The target is a bacterial DUF2218 domain-containing protein with this sequence: MPRSIATVTTENASRYLRQLCKHWSHRFAVEYDPEDLRQGFIDFGDGRRKVWLTAEGTLLTLTASDEQAEGLPELEVIVAKHIQRFAFKEELEFVWKPES

The starting binder is a helical minibinder of 94 residues: SYRELVRRFPRLLREAVKKIKNEKFIEAAKEYLELRKEYRGAGLEEKKRILERMKDALDRIADEAPGEYVDIWEHAVDIYKAIRKEIKAIEAAQ

The predicted pose of the binder on its target:
């Protein structure tokens, strides 16, 4: 299964996890604990795309998966764009690496 | 535009406060509305301090807004950015 991982350093890792999960919970199947913001999961409901988030200290880890490998770069952009939008007080750097 | 965002946002907040039960959101919204009144009557020395407090309240509004209230989030963030720019302009003139 094609996967891509980005690790983002930010003091607001938990905040961005919560905001993304909260934002997409109205459109997609989302699993996260609003009182324990360490993990989040988003299933886009298309049988293809999934996203996992972990937040530990200043480390926000994003895992994007698409059953159709050619769609993975677009998913990476979608996730990074949404998180950067929530990060209106700072500029984040996303470096996506394939899971080999 | 900034002028339109600032003009419409207080009404949007007052309507949202009636429907949203999140106490942190309600308190941040009410604080912003009060600071807005204080800003209109403030002298130059106080304006920067009030703008900093308004910016912090908008940050909390954006953080606590329910996910389906995208327009509240967008307005809060846009006004936050405009206030940040205004604060920098005041600092440059001092």
């Amino acid at each position: 299964m094609p996967r891509s991982i980005a690790t983002v350093t930010t003091e607001n890792a938990s905040r961005y996890l919560r905001q993304l999960c909260k934002h997409w919970s109205h459109r997609f199947a989302v699993e996260y604990d609003p009182e324990d913001l360490r993990q989040g999961f988003i299933d886009f409901g298309d049988g293809r795309r999934k996203v996992w988030l972990t937040a530990e200290g200043t480390l926000l880890t994003l895992t994007a998966s698409d059953e159709q490998a050619e769609g993975l770069p677009e998913l990476e952009v979608i996730v990074a764009k949404h998180i950067q939008r929530f990060a209106f007080k700072e500029e984040l750097e996303f470096v996506w690496k394939p899971e080999s | 535009s900034y002028r339109e965002l600032v003009r419409r946002f207080p009404r949007l907040l007052r309507e949202a406060v009636k429907k949203i039960k999140n106490e942190k959101f309600i308190e941040a919204a009410k604080e912003y509305l009060e600071l807005r009144k204080e800003y209109r009557g403030a002298g130059l020395e106080e304006k920067k301090r009030i703008l900093e407090r308004m910016k912090d309240a908008l940050d909390r509004i954006a953080d606590e807004a329910p996910g389906e209230y995208v327009d509240i989030w967008e307005h809060a963030v846009d006004i936050y950015k405009a206030i940040r720019k205004e604060i920098k302009a005041i600092e440059a003139a001092q």

The site combines positive charge with aromatic surface. The target's helices supply Arg15, Arg18, Gln19, Lys22, Arg85 and Phe86, and its loops supply His26, Leu37, Phe88 and Lys89. The starting binder meets several of the positive residues with Asp59, Asp63 and Glu64 on its third helix, and the following loop reaches the target's Lys22 and His26. From the binder's fourth helix, Trp73, Val77 and Tyr80 lie against the two phenylalanines, while Glu74 pairs with the target's Arg85.

Every structure and binding outcome here is computed rather than measured. Each design makes one or two replacements in the incumbent, the best binder so far, and is compared with it.

## Design 1: Glu64Ala/Tyr80Gln

With Glu64Ala/Tyr80Gln, the binder is predicted to hold the target far less firmly. In the incumbent, Glu64 forms a salt bridge with the target's Arg18, and Tyr80 rests against the target's Phe88 and Lys89. Alanine removes the charge, and glutamine removes the aromatic ring. The variant cannot be placed reliably on the target, and either loss, or both, could be responsible. The starting binder remains the incumbent.

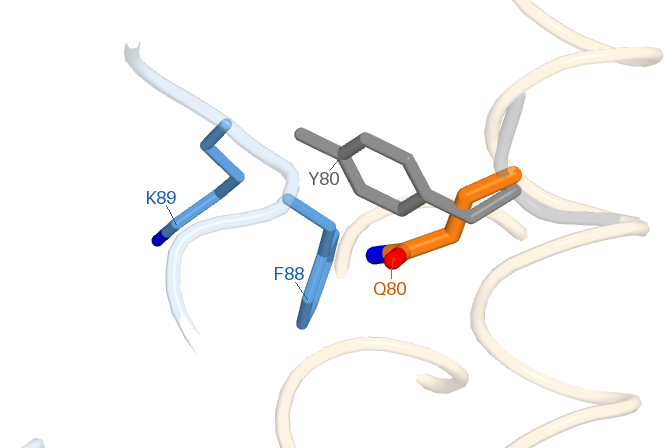
Tyr80Gln is shown near the target's Phe88 and Lys89, with the variant laid onto the earlier pose, the old side chain in gray, the new one in orange and target residues in blue. Dashes in these pictures mark polar contacts in a single prediction; the text counts only contacts that most of the models share.

## Design 2: Asp59Asn

In the predictions, Asp59Asn appears to compromise binding severely. The binder's Asp59, on the third helix, forms salt bridges with the target's Arg15 and Lys89 and also lies against that lysine. Asparagine has nearly the same shape but no charge, and with it no convincing bound arrangement emerges. Such a conservative replacement is informative, because it suggests that the negative charge itself matters here. Asp59 stays.

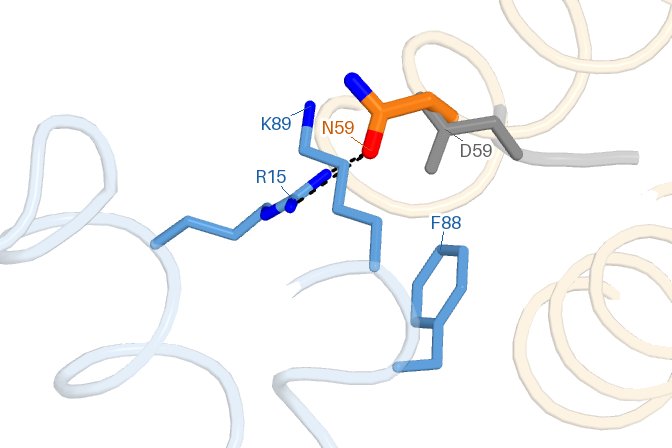
Asp59Asn is shown with the target's Arg15, Phe88 and Lys89.

## Design 3: Ala65Val

The Ala65Val variant is expected to bind about on par with the incumbent. Position 65 sits in the loop after the binder's third helix and hydrogen-bonds to the target's Lys22 through its backbone. Valine keeps that bond, as is plausible for a contact that does not use the side chain. With no clear gain, the incumbent is unchanged.

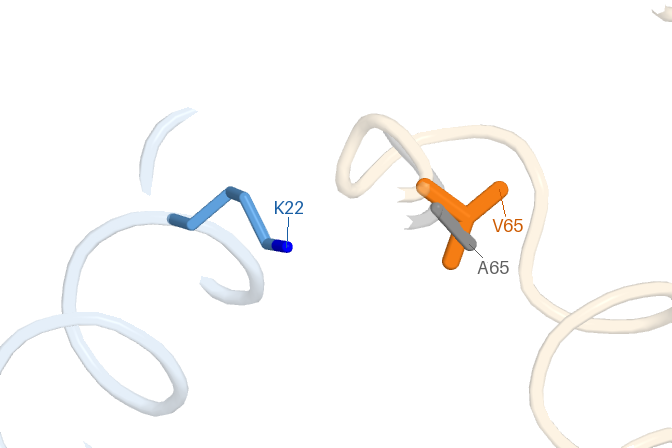
Ala65Val is shown beside the target's Lys22.

## Design 4: Asp63His

Asp63His gives a far worse predicted binder. On the third helix, Asp63 lies against the target's Arg15, forms salt bridges with Arg15 and Arg18, and makes backbone hydrogen bonds to Arg18 and Lys22. Histidine puts a polar, mostly uncharged ring among these positive groups. It may give up the charge pairing without supplying a useful contact in return, but there is no dependable model of the complex in which to check. The replacement is dropped.

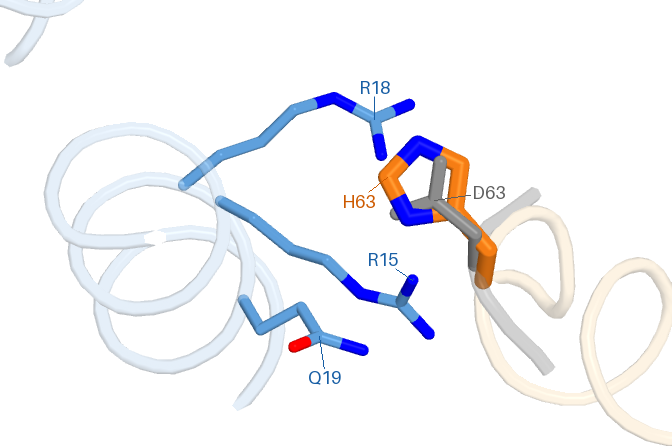
Asp63His is shown with the target's Arg15, Arg18 and Gln19.

## Design 5: Val70Ser

Judged against the incumbent, the Val70Ser variant's predicted hold on the target is firmer. Val70, on the binder's fourth helix, only grazes the target's His23, and serine makes no persistent contact with the target. The contacts at this position therefore do not explain the gain. A smaller, polar side chain might let neighboring residues settle more comfortably, though that is conjecture. Val70Ser is carried forward in the new incumbent.

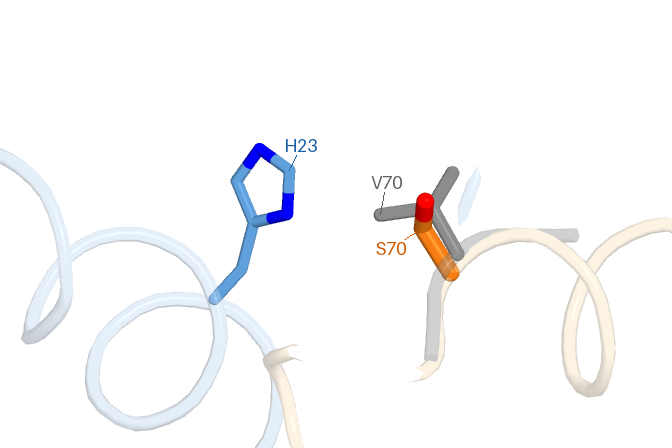
Val70Ser is shown near the target's His23.

## Design 6: Asp59Val/Glu68Leu

With Asp59Val/Glu68Leu, the modelled binder holds the target far less firmly. Both replacements exchange an acid for a hydrocarbon side chain. Valine cannot reproduce Asp59's salt bridges to the target's Arg15 and Lys89, and leucine replaces the loop residue that leans on the target's His26. No trustworthy pose results. Design 2 suggests that losing the charge at 59 could be enough, so little can be concluded about position 68. Neither replacement is kept.

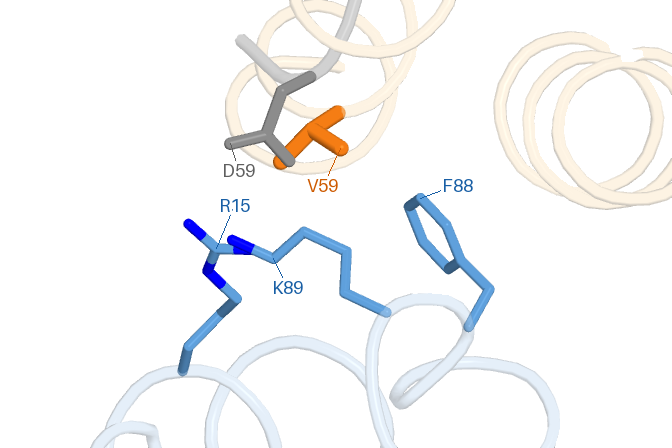
Asp59Val is shown with the target's Arg15, Phe88 and Lys89.

## Design 7: Val77Ile

According to the computation, Val77Ile appears to weaken binding. Val77, on the binder's fourth helix, sits against the target's Phe88, and isoleucine does too. Since the partner is unchanged, the contacts alone give no explanation. Isoleucine is one carbon larger, however, and a reasonable inference is that the space beside the ring is already well filled. The incumbent keeps valine.

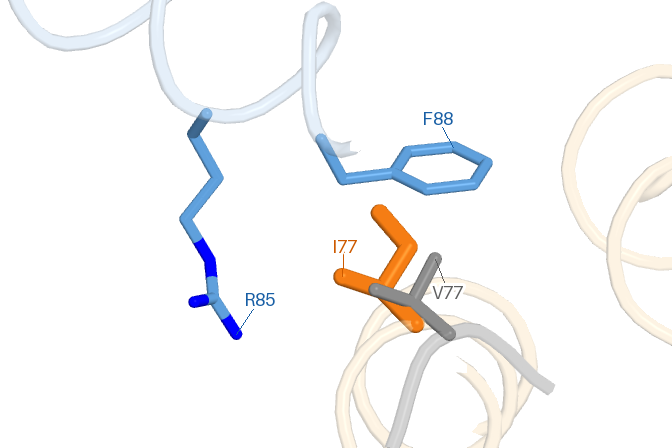
Val77Ile is shown with the target's Arg85 and Phe88.

## Design 8: Asp59Arg

The Asp59Arg variant is predicted to bind far more loosely than the incumbent. A long, positive side chain now occupies the position that paired with the target's Arg15 and Lys89, and the binder finds no well-defined placement. Repulsion and bulk may add to the damage, but neutral asparagine also fares badly, so the missing negative charge is the simplest shared explanation. Asp59 is retained.

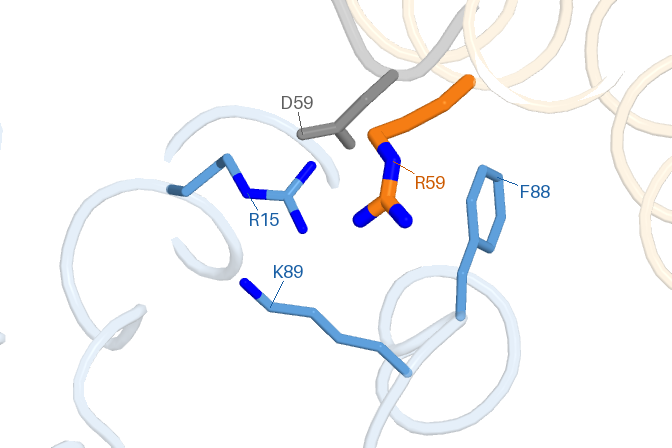
Asp59Arg is shown with the target's Arg15, Phe88 and Lys89.

## Design 9: Val77Leu

Val77Leu yields a much worse binder in the prediction. Where valine fits against the target's Phe88, the leucine variant has no reliable pose. Leucine is as large as isoleucine but branches one carbon farther from the backbone, so it probably pushes more bulk toward the target. Side chains that are all hydrophobic need not be interchangeable in a close fit. Val77 stays.

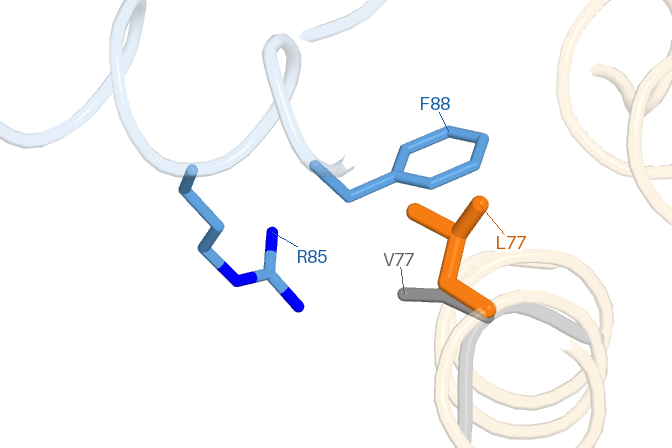
Val77Leu is shown laid onto the earlier design's pose, with the target's Arg85 and Phe88.

## Design 10: Trp73Met

Compared with the incumbent, the Trp73Met variant has a looser computed hold. In the incumbent, Trp73 on the fourth helix spreads across the target's Arg85, Phe86 and Phe88. Methionine reaches only Phe86, and elsewhere the binder's Glu64 loses its salt bridge to the target's Arg18. A narrow, flexible chain seems unable to cover the surface that the broad indole ring does. The replacement is set aside.

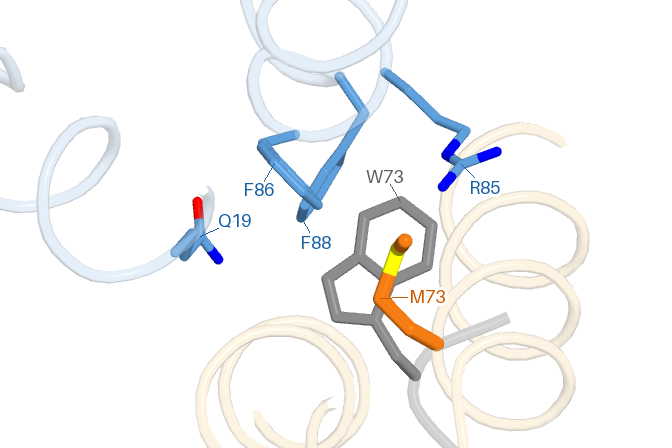
Trp73Met is shown with the target's Gln19, Arg85, Phe86 and Phe88.

## Design 11: Asp63Tyr

With Asp63Tyr, the binder is expected to hold the target more firmly. Position 63 gives up its salt bridges to the target's Arg15 and Arg18, along with the hydrogen bonds it makes to Gln19 in the incumbent. Tyrosine instead packs against both arginines and preserves the backbone hydrogen bonds to Arg18 and Lys22.

Arginine's flat, positive end group can interact favorably with an electron-rich aromatic ring, which may repay the lost charge pairing. Histidine's smaller, less electron-rich ring could be a poorer partner, although Design 4 tests it in a binder that lacks Ser70. The incumbent now carries Asp63Tyr/Val70Ser.

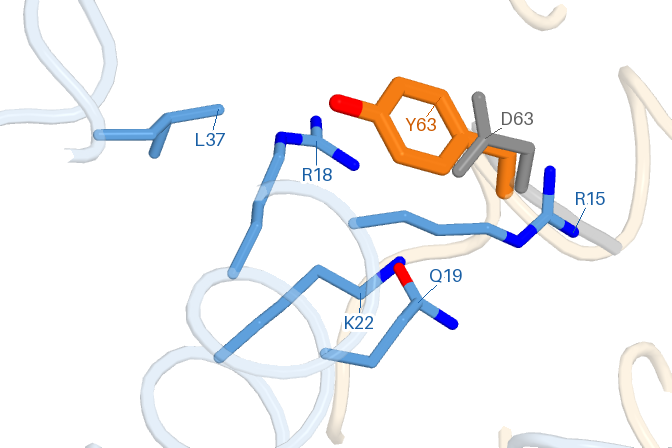
Asp63Tyr is shown with the target's Arg15, Arg18, Gln19, Lys22 and Leu37.

## Design 12: Trp73Met

Modelled on this new incumbent, Trp73Met appears to compromise binding. Methionine again keeps the target's Phe86 and loses Arg85 and Phe88. The binder's Tyr63 picks up a contact with the target's Gln19, but this apparently does not make up for the reduced coverage by the fourth helix. Trp73 stays.

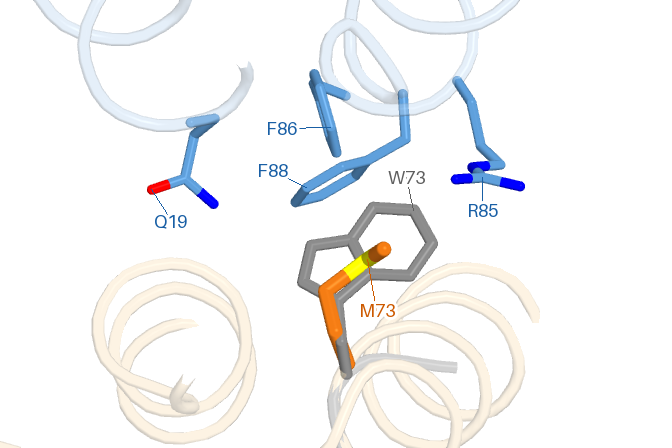
Trp73Met is shown beside the target's Gln19, Arg85, Phe86 and Phe88.

## Design 13: Lys81Leu

The Lys81Leu variant is predicted to bind about as tightly as the incumbent. Lys81, on the binder's fourth helix, only brushes the target's Phe88, and leucine does no more. A hydrophobic side chain near an aromatic ring presumably helps only if it can pack closely against it. The replacement is not adopted.

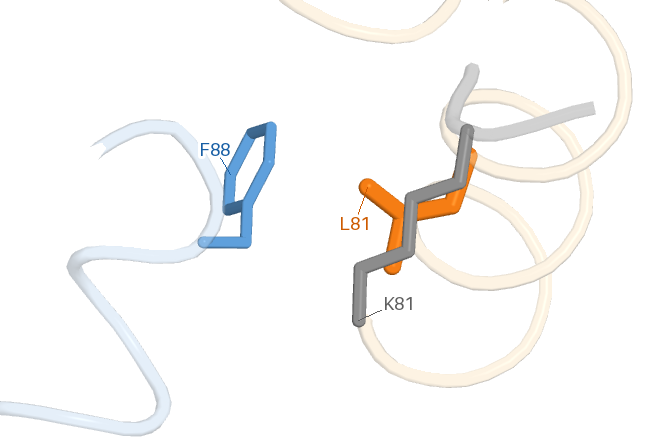
Lys81Leu is shown near the target's Phe88.

## Design 14: Glu46Asp

Glu46Asp brings essentially no change in predicted binding. Position 46 lies on the binder's third helix, away from the interface, and neither acid makes a lasting contact with the target. Shortening the side chain while keeping its charge would be expected to matter little there. The incumbent stands.

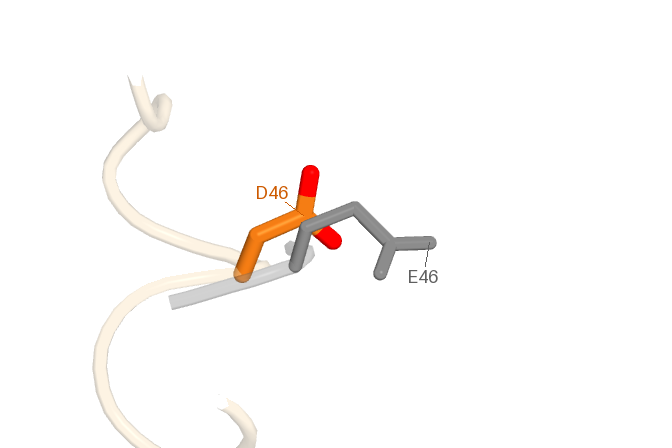
Glu46Asp is shown with no target residue close enough to be drawn.

## Design 15: Tyr63Phe/Ala65Ser

Set against the incumbent, the Tyr63Phe/Ala65Ser variant's modelled hold is far looser. Phenylalanine still lies against the target's Arg15 and Arg18, and both replaced positions keep their backbone hydrogen bonds. The visible loss is nearby, where the binder's Ala62 no longer makes a backbone hydrogen bond to the target's Gln19.

That modest change does not fully explain so large a drop. Removing tyrosine's hydroxyl, adding a hydroxyl in the loop, or both may shift this stretch of the binder, but their effects cannot be separated. Both replacements are discarded.

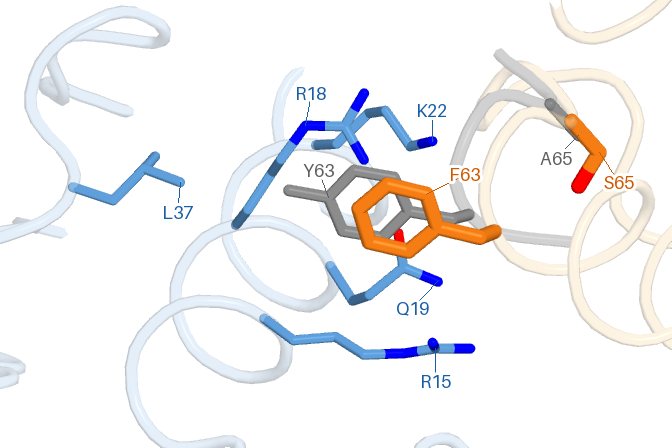
Tyr63Phe/Ala65Ser is shown with the target's Arg15, Arg18, Gln19, Lys22 and Leu37.

## Design 16: Leu12Gln/Ala65Val

With Leu12Gln/Ala65Val, the binder is predicted to grip the target more firmly. Position 12, on the first helix, has no sustained contact with the target as either residue. Val65 keeps the loop's backbone hydrogen bond to the target's Lys22, and the binder's Ala62 gains one to the same lysine.

Valine might favor a helpful loop shape, yet Ala65Val alone is neutral in Design 3. The gain could come from Gln12, from valine in its changed surroundings, or from the pair. Both replacements join the incumbent.

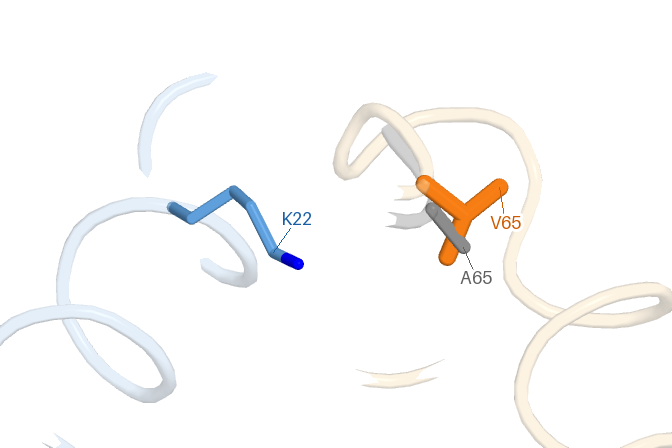
Ala65Val is shown with the target's Lys22.

## Design 17: Val77Ile

In the updated incumbent, Val77Ile appears to reduce predicted binding. Isoleucine still touches the target's Phe88, but the binder's Ala62 and Trp73 both lose their contacts with that ring. This supports the idea of a crowded fit, in which a larger residue keeps its own contact while holding the target away from its neighbors. Valine is retained.

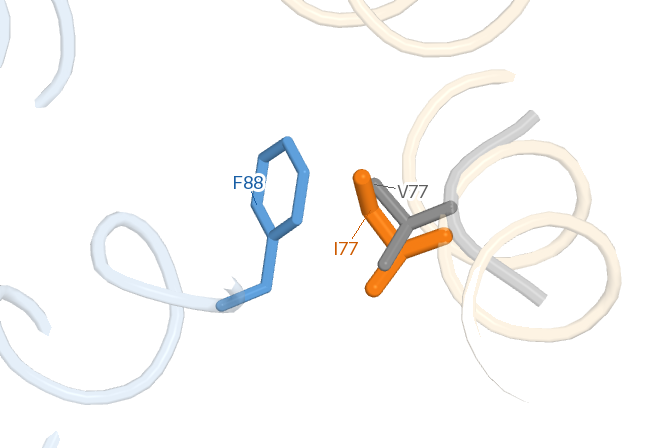
Val77Ile is shown beside the target's Phe88.

## Design 18: Trp73Met

The Trp73Met variant is computed to bind more loosely than the incumbent. Contact at position 73 again shrinks from the target's Arg85, Phe86 and Phe88 to Phe86 alone. The binder's Tyr63 gains a contact with the target's Gln19, while Ala62 loses its backbone hydrogen bond to the target's Lys22. Such secondary changes vary among the three Trp73Met designs, making the lost ring coverage the likeliest common cause. The incumbent is unchanged.

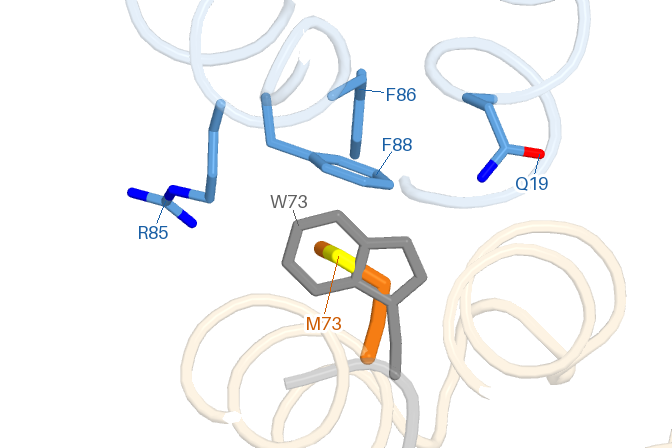
Trp73Met is shown among the target's Gln19, Arg85, Phe86 and Phe88.

## The resulting binder

The best binder overall comes from Design 16 and carries Leu12Gln/Ala65Val together with the earlier Asp63Tyr and Val70Ser. It is predicted to bind far better than the starting binder, and its interface is modelled with confidence.

Its sequence is: SYRELVRRFPRQLREAVKKIKNEKFIEAAKEYLELRKEYRGAGLEEKKRILERMKDALDRIAYEVPGEYSDIWEHAVDIYKAIRKEIKAIEAAQ

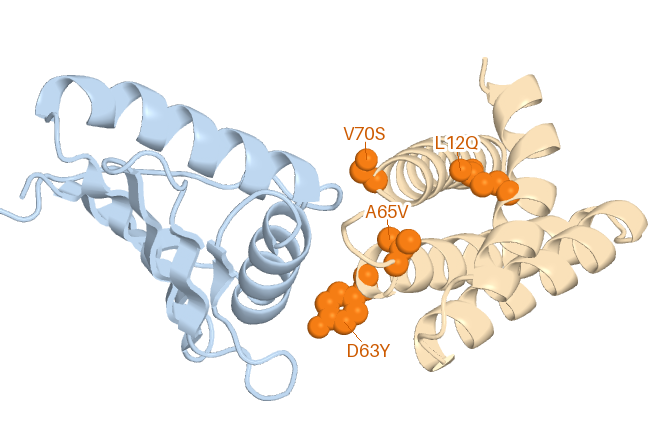
The whole final complex is shown with the target in pale blue, the binder in pale orange and the side chains that differ from the start as orange spheres.

## What this target wants from a binder

The predictions favor meeting the target's positive patch in two ways. At binder position 59 they favor aspartate, bridging the target's Arg15 and Lys89, and every design that removes this charge fares far worse. At position 63 they favor tyrosine against the target's Arg15 and Arg18, even at the cost of salt bridges. Histidine is best avoided there, and phenylalanine is suspect, though tested only alongside Ala65Ser. Backbone hydrogen bonds from binder positions 62, 63 and 65 converge on the target's Lys22, so the shape of this stretch probably deserves protecting.

Around the target's Phe86 and Phe88, the predictions favor a broad tryptophan at binder position 73 and a compact valine at 77. Methionine at 73 appears to cover too little, while isoleucine and especially leucine at 77 appear too bulky.

The binder's Glu64, Glu68, Tyr80 and Arg84 complete the interface, meeting the target's Arg18, His26, the Phe88 and Lys89 pair, and the backbone of Phe88, respectively. None is tested alone, so keeping them is the cautious choice. Ser70 and the Gln12 and Val65 pair are also favored, for less clear reasons. Above all, the predictions favor a binder that keeps the negative charge at 59, the large aromatic rings at 63 and 73, and a small hydrophobic side chain at 77.